Biochemist: The target is an RRM domain-containing protein from Burkholderiaceae: MGELWIGNVEADVTPEEIKAFLGKYGLPPFDAIQYVPGSGDRPAVILTYENIDADTLRTFQPRIHNLFWKNRSIVVQVVPTRSEN

The starting antibody Fv is: VH: DVQLQESGPSLVKPSQTLSLTCSVTGDSGGVDNLSWIRKFPGNRLEYMGYVLDNGSEYYNPSLKSRISITRDTSKNQYYLDLNSVTTEDTATYYCANMGFDYWGQGTLVTVSA VL: DIVLTQSPATLSVTPGNSVSLSCRASQSVEGLLHWYQQKSHESPRLLIKAASELASGIPSRFSGSGSGTDFTLSINSVETEDFGMYFCQQGVTDPNTFGGGTKLEIK

The two are predicted to dock like this:
């Protein structure tokens, strides 16, 4: 299980729009999405991948980090895993 | 909707460069990122590589330094160059988007003296 | 390179019956296993992405399952248009390799 954080995303972005965007860069479909409520002027989402590990997500992250999308330059980070796995 | 079409020569001589073009048409909403795949006689598929609009690139090590993938955003065209071909490069060549839900129809390239 | 072994190599089925196709990886590919159909003289068609997600426009009689090294593509009530080749592909490790295929043919 891994998580992908996408910051500075458009506030009204839908899960369908994010899946379409990720697909343009060959990223896998996420299983769950959480909108980050305290993101202020820089809205963010957390994408959960039930069956894809953080290290594998790190190989995809450079494909989309710092892209200009929906009038914003997005910031993409792989959420660090706890040492429990 | 979105259509992909490979074009180029169907016959190439050994030691020459195989050059193919993938043209993107239809309602793409922008320049797509594409990858190249080939299918050998006997149903073996090989992922060849990609170049993304942010400069990220990947080439299959099996092609060593013989492969180059480039794009011309003004023409919605993507190019595959494979240098120093041999008869083992005889295959059907496809372009596809990065999600693999759109494929060109494929073009058979035969490498023969 | 990760080797994907598909079995059986050929599967004969009467339309209306159900089948399962196997793909086994030489090492874990996590959940990044994709399934494609290819009919004669056609391009590959994406069926299942990430082990279990049905691709757009694919009939619900297709389904996928598995994670790690063992994956299954299931076709409930095979129809005549389903005959052809089926390939699996892993997306975890470069190069993203394909299986050798299973031919689904009429019994």
């Amino acid at each position: 299980m891994g998580e992908l954080w996408i910051g500075n995303v458009e506030a009204d972005v839908t899960p369908e729009e994010i899946k379409a965007f990720l697909g343009k860069y060959g990223l896998p479909p996420f299983d769950a999405i959480q909108y980050v409520p305290g993101s202020g002027d820089r809205p963010a989402v957390i994408l959960t991948y039930e069956n894809i590990d953080a290290d594998t997500l790190r190989t995809f992250q450079p494909r989309i980090h710092n892209l200009f999308w929906k009038n914003r330059s997005i910031v993409v980070q792989v959420v660090p895993t706890r040492s429990e796995n | 909707d979105v259509q992909l079409q490979e074009s180029g020569p169907s016959l190439v001589k050994p030691s020459q460069t195989l050059s193919l073009t993938c043209s993107v048409t239809g309602d793409s909403g922008g320049v797509d990122n594409l990858s190249w795949i080939r299918k050998f006689p006997g149903n073996r598929l090989e992922y060849m590589g990609y170049v993304l609009d942010n400069g990220s690139e990947y080439y299959n090590p099996s092609l060593k330094s013989r492969i180059s993938i480039t794009r011309d955003t003004s023409k919605n065209q993507y190019y595959l160059d494979l240098n120093s071909v041999t008869t083992e490069d005889t295959a059907t060549y496809y372009c596809a988007n990065m999600g693999f839900d759109y494929w060109g129809q494929g073009t058979l390239v035969t490498v023969s003296a | 390179d990760i080797v994907l072994t598909q079995s059986p190599a050929t599967l004969s089925v009467t339309p209306g019956n159900s089948v399962s196709l196997s793909c086994r990886a030489s090492q874990s590919v996590e959940g990044l296993l994709h399934w494609y159909q290819q009919k004669s003289h056609e391009s590959p068609r994406l069926l299942i992405k990430a082990a279990s997600e049905l691709a757009s426009g694919i009939p619900s009689r297709f389904s996928g399952s598995g994670s790690g090294t063992d994956f299954t593509l299931s076709i409930n009530s095979v129809e005549t248009e389903d005959f052809g080749m089926y390939f699996c592909q892993q997306g975890v490790t470069d190069p993203n390799t394909f299986g050798g295929g299973t031919k689904l043919e009429i019994k």

Structural biologist: All structures and effects here are computed from models of the interface, not measured.

Biochemist: Numbering sequentially along each chain, with H: for heavy, L: for light and no prefix for the target, what do H:Tyr50Gln and H:Leu52Val do?

Structural biologist: They are predicted to be severely damaging. Both original CDR-H2 residues lie against Arg63 on a target helix, and the tyrosine also hydrogen-bonds to it. Smaller side chains probably leave the long arginine poorly supported, but the variant cannot be placed reliably, so its contacts are unknown.

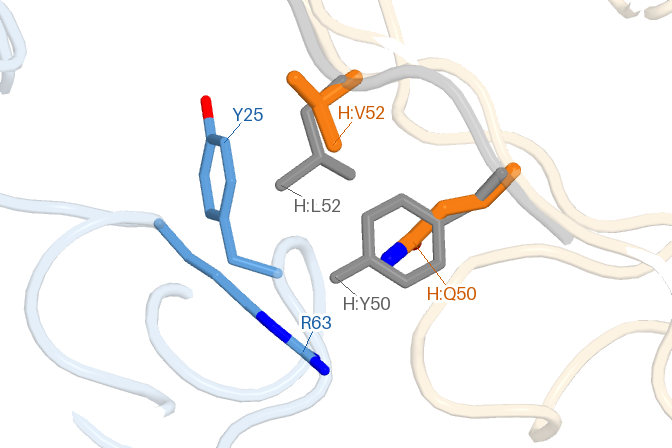
H:Tyr50Gln and H:Leu52Val are overlaid on the earlier pose near Tyr25 and Arg63, with old side chains gray, new ones orange and target residues blue. Each close-up shows one of several predicted models, with close polar atoms joined by dashes; the description keeps to bonds found in a majority of the models.

Biochemist: What about H:Asp32Tyr, H:Asp53Leu and L:Leu32Ser?

Structural biologist: The calculation strongly disfavors them. Originally, H:Asp32 grazes Lys24, H:Asp53 hydrogen-bonds to Tyr25, and L:Leu32 sits against Pro28, Ile52 and Phe60. No dependable pose emerges afterward. Leucine cannot supply that hydrogen bond, and serine seems a poor match for a hydrophobic patch, though neither effect is isolated.

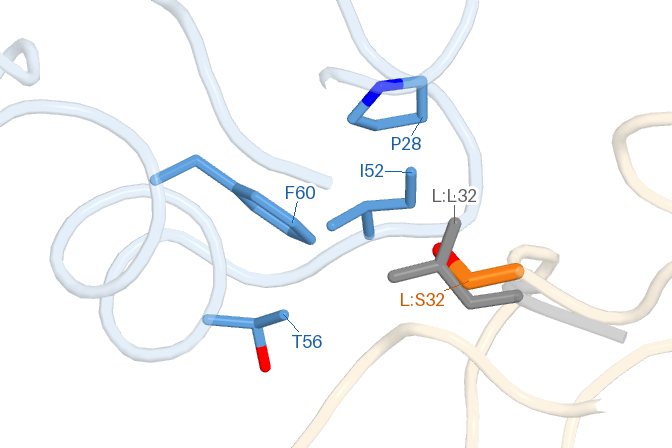
L:Leu32Ser is overlaid on the earlier pose beside Pro28, Ile52 and Phe60.

Biochemist: And H:Gly99Ser with L:Glu30Gln?

Structural biologist: This pair is predicted to be advantageous and gives the best design so far. L:Glu30 hydrogen-bonds to Thr56 and the backbone of the target's Asp53, but sits near that aspartate's negative charge. Glutamine keeps both bonds and adds one to the aspartate's side chain, plausibly replacing repulsion with attraction. H:Ser99 only brushes Gly23, as glycine does, and L:Ala50 loses its packing against Pro29.

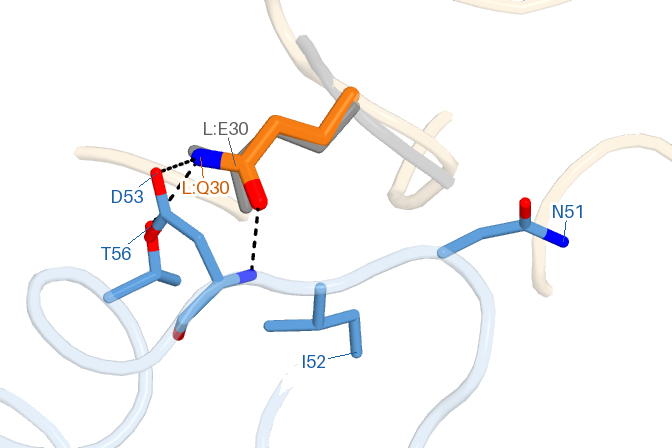
L:Glu30Gln is shown with the target's Asp53 and Thr56.

Biochemist: With those carried forward, how do H:Asn54Val, H:Met98Asn and L:Gly91Val fare?

Structural biologist: The predicted effect is strongly negative. H:Val54 still meets Leu67 but loses asparagine's hydrogen bonds to the Pro62 and Arg63 backbone. H:Met98 rests against Lys24 and Tyr25, whereas the shorter, polar asparagine only skims them. L:91 remains marginal to Phe60, and the H:Tyr50 bond to Arg63 disappears. Lost packing and lost bonds may both contribute.

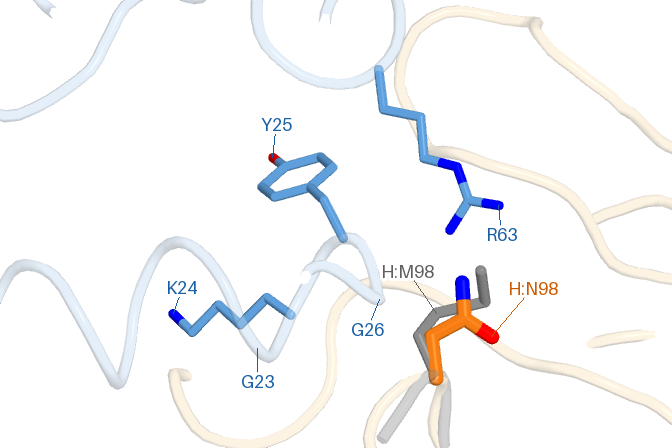
H:Met98Asn is shown beside Gly23, Lys24, Tyr25 and Gly26.

Biochemist: What comes of H:Asn33Val, H:Asn54Lys and L:Val92Asn?

Structural biologist: They are computed to be highly unfavorable. H:Asn33 normally hydrogen-bonds to the Lys24 backbone while leaning on Tyr25, and valine's side chain cannot make that bond. The step also replaces H:Asn54, another backbone partner, and L:Val92, which contacts Thr56. Lysine near Arg63 might add repulsion, but without a trustworthy pose that is conjecture.

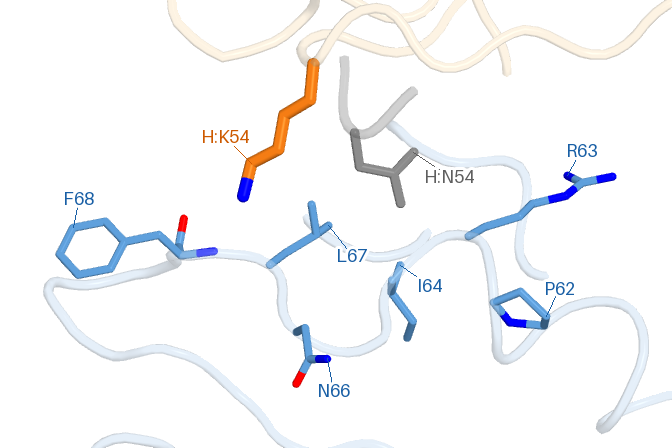
H:Asn54Lys is overlaid on the earlier pose near Pro62, Arg63 and Leu67.

Biochemist: How about H:Asp32Gly, H:Ser56Leu and L:Gly91Asn?

Structural biologist: This step is heavily disfavored by the calculation. H:Leu56 turns a glancing contact with Pro62 into packing, H:Gly32 loses a faint touch on Lys24, and L:Asn91 merely grazes Gly26 and Phe60. Elsewhere, H:Tyr50 loses its Arg63 bond and L:Gln30 its packing against the target's Asp53. These modest shifts do not clearly explain so large a penalty.

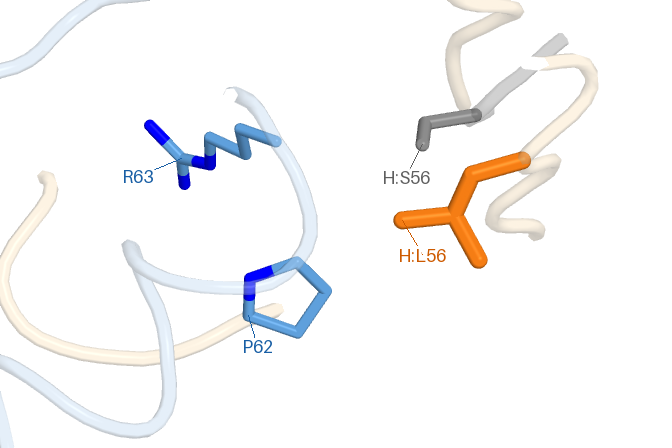
H:Ser56Leu is shown with Pro62 and Arg63.

Biochemist: What happens with H:Ser56Asn and L:Gly31Ile?

Structural biologist: They are predicted to be tolerated, with essentially no change, and are not kept. H:Asn56 gains a hydrogen bond to the Pro62 backbone, while L:Ile31 trades glycine's backbone bond with Asn51 for packing. H:Leu52 also reaches Tyr25, and L:Gln30 reaches Ile52, so extra contacts need not improve a design.

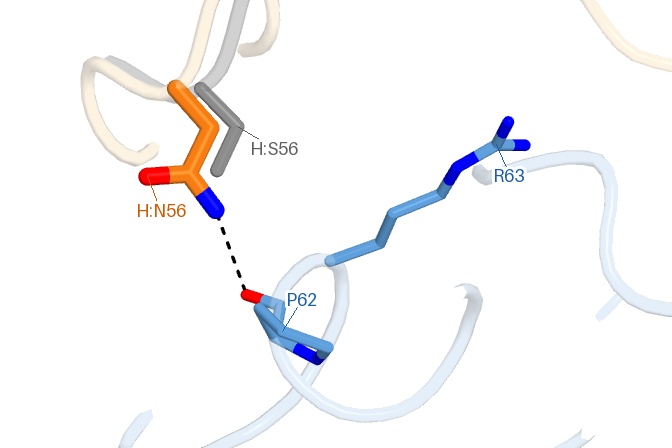
H:Ser56Asn is shown beside Pro62 and Arg63.

Biochemist: And H:Asn33Met, H:Ser56Asp and H:Ser99Gly?

Structural biologist: The predicted effect is sharply negative. Methionine removes the amide that bonds to the Lys24 backbone. The two serines have only slight contacts beforehand, which makes H:33 the likeliest culprit, but the variant's placement is too uncertain to tell.

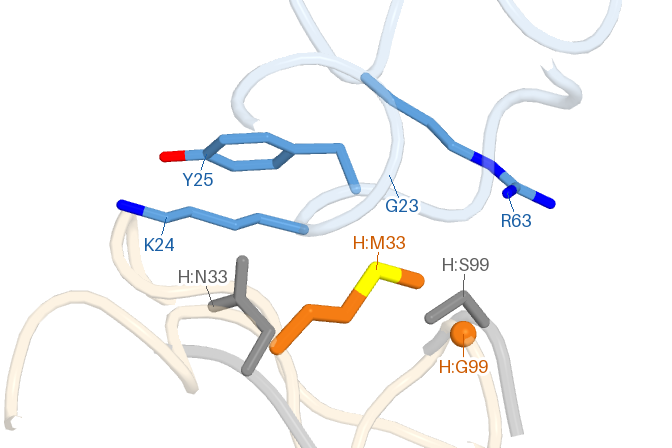
H:Asn33Met and H:Ser99Gly are shown with Gly23, Lys24 and Tyr25.

Biochemist: What do H:Gly29Asp, L:Gly31Ile and L:Gly91Tyr give?

Structural biologist: They are computed to be favorable, making this the best design so far. L:Ile31 again swaps a backbone bond for packing against Asn51. L:Tyr91 lightly touches Gly26, Pro28 and Phe60, H:Asp29 makes no lasting contact, and L:Gln30 loses its packing against the target's Asp53. Since the isoleucine also appears in a neutral step, the contacts leave the source of the gain unclear.

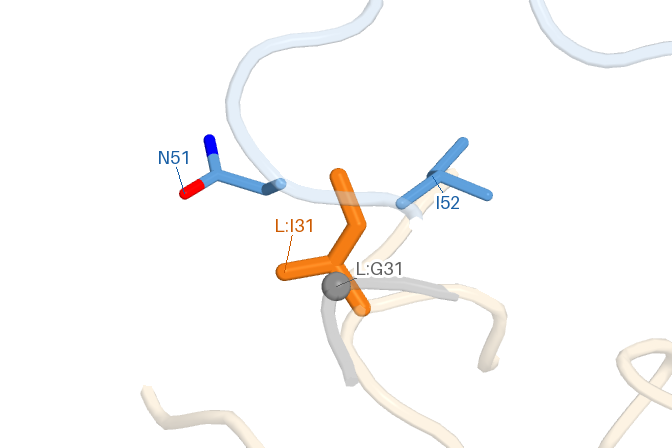
L:Gly31Ile is shown with Asn51 and Ile52.

Biochemist: Building on that, what about H:Val31Ala and H:Glu57Thr?

Structural biologist: The predicted effect is neutral, and the best design so far stands. Neither position engages the target consistently before or after, which probably explains the indifference.

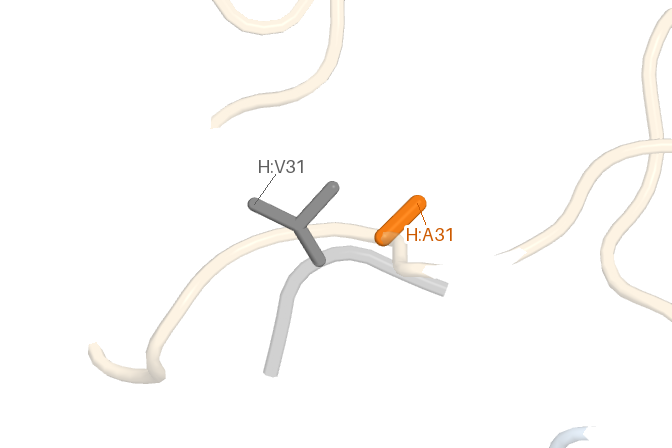
H:Val31Ala is shown with no target residue close enough to draw.

Biochemist: How do H:Asp53Val, L:Ile31Leu and L:Asp94Leu compare?

Structural biologist: They are predicted to be very damaging. H:Val53 stays against Tyr25 but cannot hydrogen-bond to it. L:Leu94 gives up aspartate's salt bridge with Arg63, and H:Tyr50 loses both its bond and its packing there. L:Leu31 still contacts Asn51, so removing the two carboxylates is the more plausible cause.

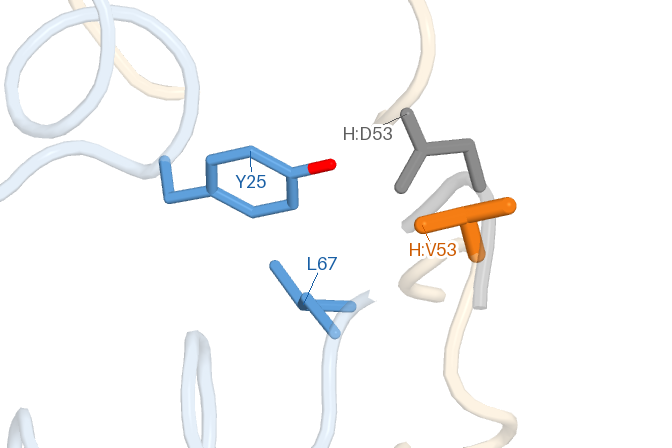
H:Asp53Val is shown with Tyr25 and Leu67.

Biochemist: What of H:Asn33Asp with L:Leu32Ile?

Structural biologist: The calculation disfavors this pair by a wide margin. L:Ile32 retains leucine's hydrophobic partners. H:Asp33, however, bonds to Tyr25 instead of the Lys24 backbone, while H:Asp53 loses Tyr25 and H:Tyr50 its Arg63 bond. The two aspartates may compete for the tyrosine. New backbone bonds, from H:Asn54 to His65 and H:Ser99 to Lys24, do not compensate.

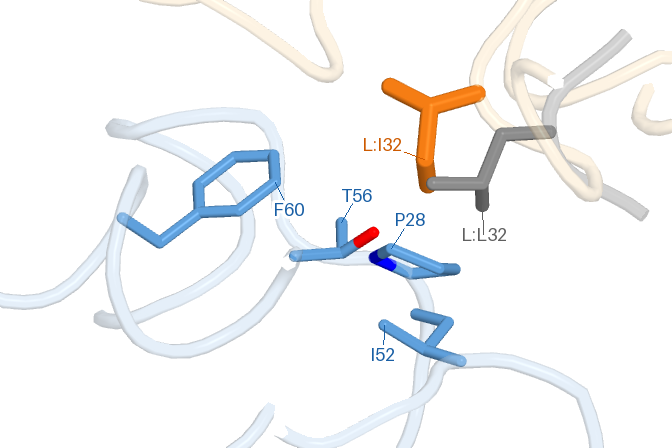
L:Leu32Ile is shown among Pro28, Ile52 and Phe60.

Biochemist: And H:Tyr50Gln with L:Leu32Trp?

Structural biologist: That is computed to be very unfavorable. Glutamine again removes the ring beside Arg63, and tryptophan may be too bulky for leucine's place against Pro28, Ile52 and Phe60. The model finds no reliable arrangement, so either or both could be responsible.

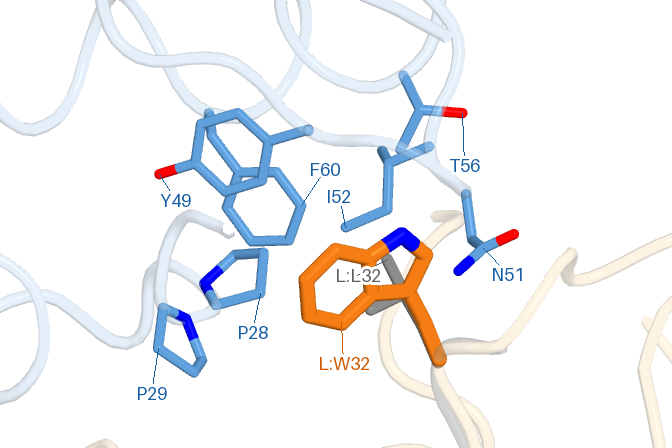
L:Leu32Trp is overlaid on the earlier pose near Pro28, Ile52 and Phe60.

Biochemist: What follows from H:Tyr50Phe, H:Asn54Leu and L:Ile31Leu?

Structural biologist: The predicted effect is negative. The positions keep their respective contacts with Arg63, Leu67 and Asn51, but phenylalanine lacks the hydroxyl that bonds to Arg63. H:Leu54 also removes an amide capable of backbone bonding, although H:Asn54 only rests against Leu67 in the best design so far. The lost polarity may be the cost.

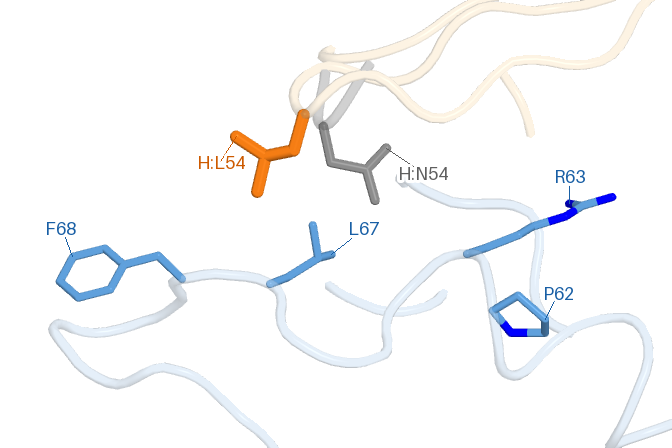
H:Asn54Leu is shown with Pro62, Arg63 and Leu67.

Biochemist: What about H:Asn33Asp with H:Asp53Asn?

Structural biologist: The exchange is predicted to be damaging. H:Asp33 again bonds to Tyr25 in place of the Lys24 backbone, and H:Asn53 leaves Tyr25 for Phe68. H:Asn54 gains backbone bonds to His65 and Asn66, but H:Met98 loses its Lys24 packing and H:Tyr50 its Arg63 bond. The amide and the acid apparently suit their original places better.

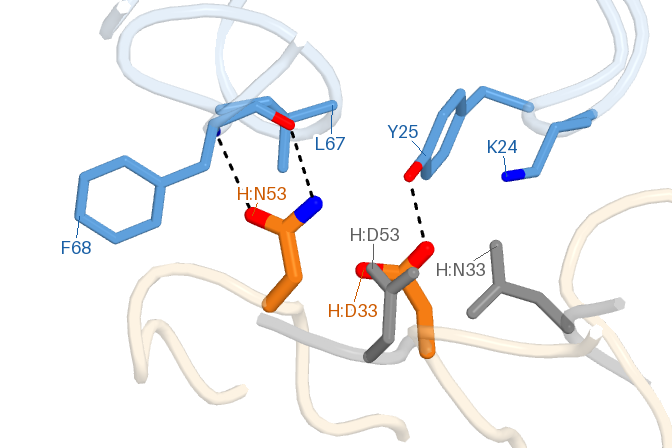
H:Asn33Asp and H:Asp53Asn are shown with Lys24, Tyr25 and Phe68.

Biochemist: How do H:Asn33Phe and L:Ile31Lys fare?

Structural biologist: They are disfavored by the calculation. H:Phe33 keeps the Tyr25 contact but forfeits the Lys24 backbone bond, and H:Met98 slips off Lys24. L:Lys31 still lies against Asn51. New hydrogen bonds form elsewhere, to Gly23, Thr59 and His65, yet seem not to offset the losses at Lys24.

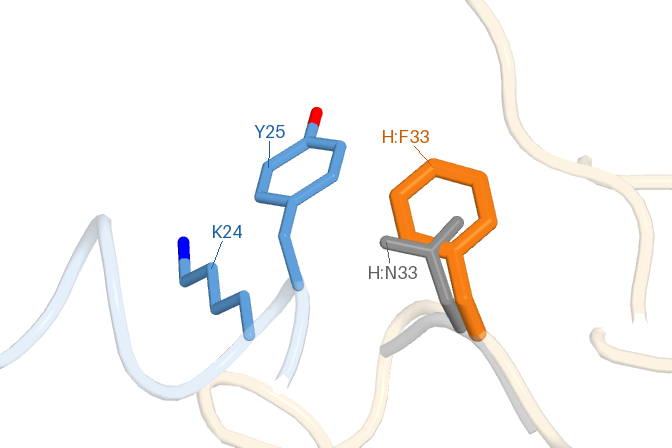
H:Asn33Phe is shown beside Lys24 and Tyr25.

Biochemist: And H:Asp32Pro with L:Glu53Ile?

Structural biologist: The predicted effect is positive, and both are kept. Proline settles against Lys24, which aspartate only grazes, and its ring may also stiffen CDR-H1. L:Ile53, like the glutamate, hardly reaches Pro29, though its contribution cannot be separated. H:Tyr50 loses its hydrogen bond to Arg63 here too, so that bond appears dispensable.

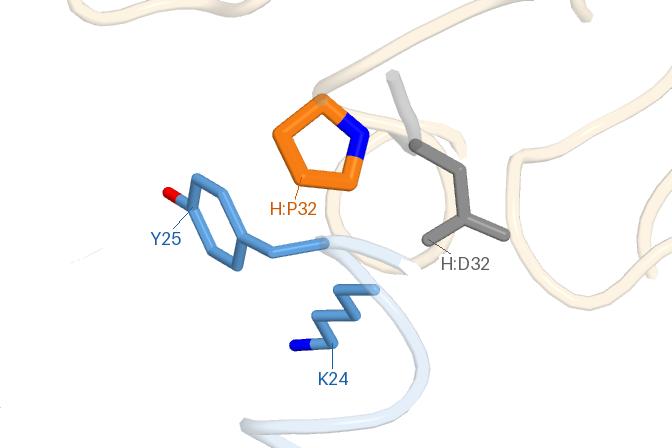
H:Asp32Pro is shown with Lys24 and Tyr25.

Biochemist: Which design is best overall?

Structural biologist: The one carrying H:Gly29Asp, H:Asp32Pro, H:Gly99Ser, L:Glu30Gln, L:Gly31Ile, L:Glu53Ile and L:Gly91Tyr. It is computed to be far more favorable than the start, with a confidently modelled interface: VH: DVQLQESGPSLVKPSQTLSLTCSVTGDSDGVPNLSWIRKFPGNRLEYMGYVLDNGSEYYNPSLKSRISITRDTSKNQYYLDLNSVTTEDTATYYCANMSFDYWGQGTLVTVSA VL: DIVLTQSPATLSVTPGNSVSLSCRASQSVQILLHWYQQKSHESPRLLIKAASILASGIPSRFSGSGSGTDFTLSINSVETEDFGMYFCQQYVTDPNTFGGGTKLEIK

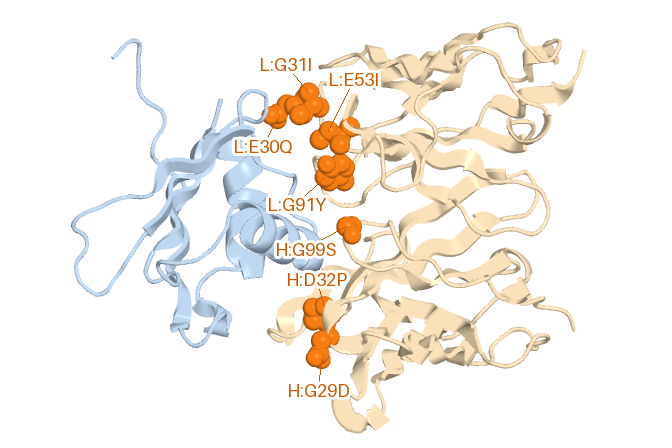
The final complex shows the target in pale blue, the binder in pale orange and the changed side chains as orange spheres.

Biochemist: What does this target want from a binder?

Structural biologist: Every step combines mutations, so individual preferences are inferred. Around Lys24 and Tyr25, the predictions favor an amide at H:33 for the backbone, an aspartate at H:53 for the tyrosine, and nonpolar packing from H:Pro32 and H:Met98. At Arg63, they favor an aromatic H:50 and a leucine at H:52, with L:Asp94 pairing the charge and H:Asn54 reaching the backbone beside Leu67.

In CDR-L1, they favor leucine at L:32 against Pro28, Ile52 and Phe60, isoleucine at L:31 against Asn51 and Ile52, and a neutral amide at L:30 beside the target's Asp53 and Thr56.

The predictions argue against an acid at L:30, replacing H:Asn33, making H:53 or L:94 hydrophobic, removing the H:50 ring, or greatly changing the size of L:32.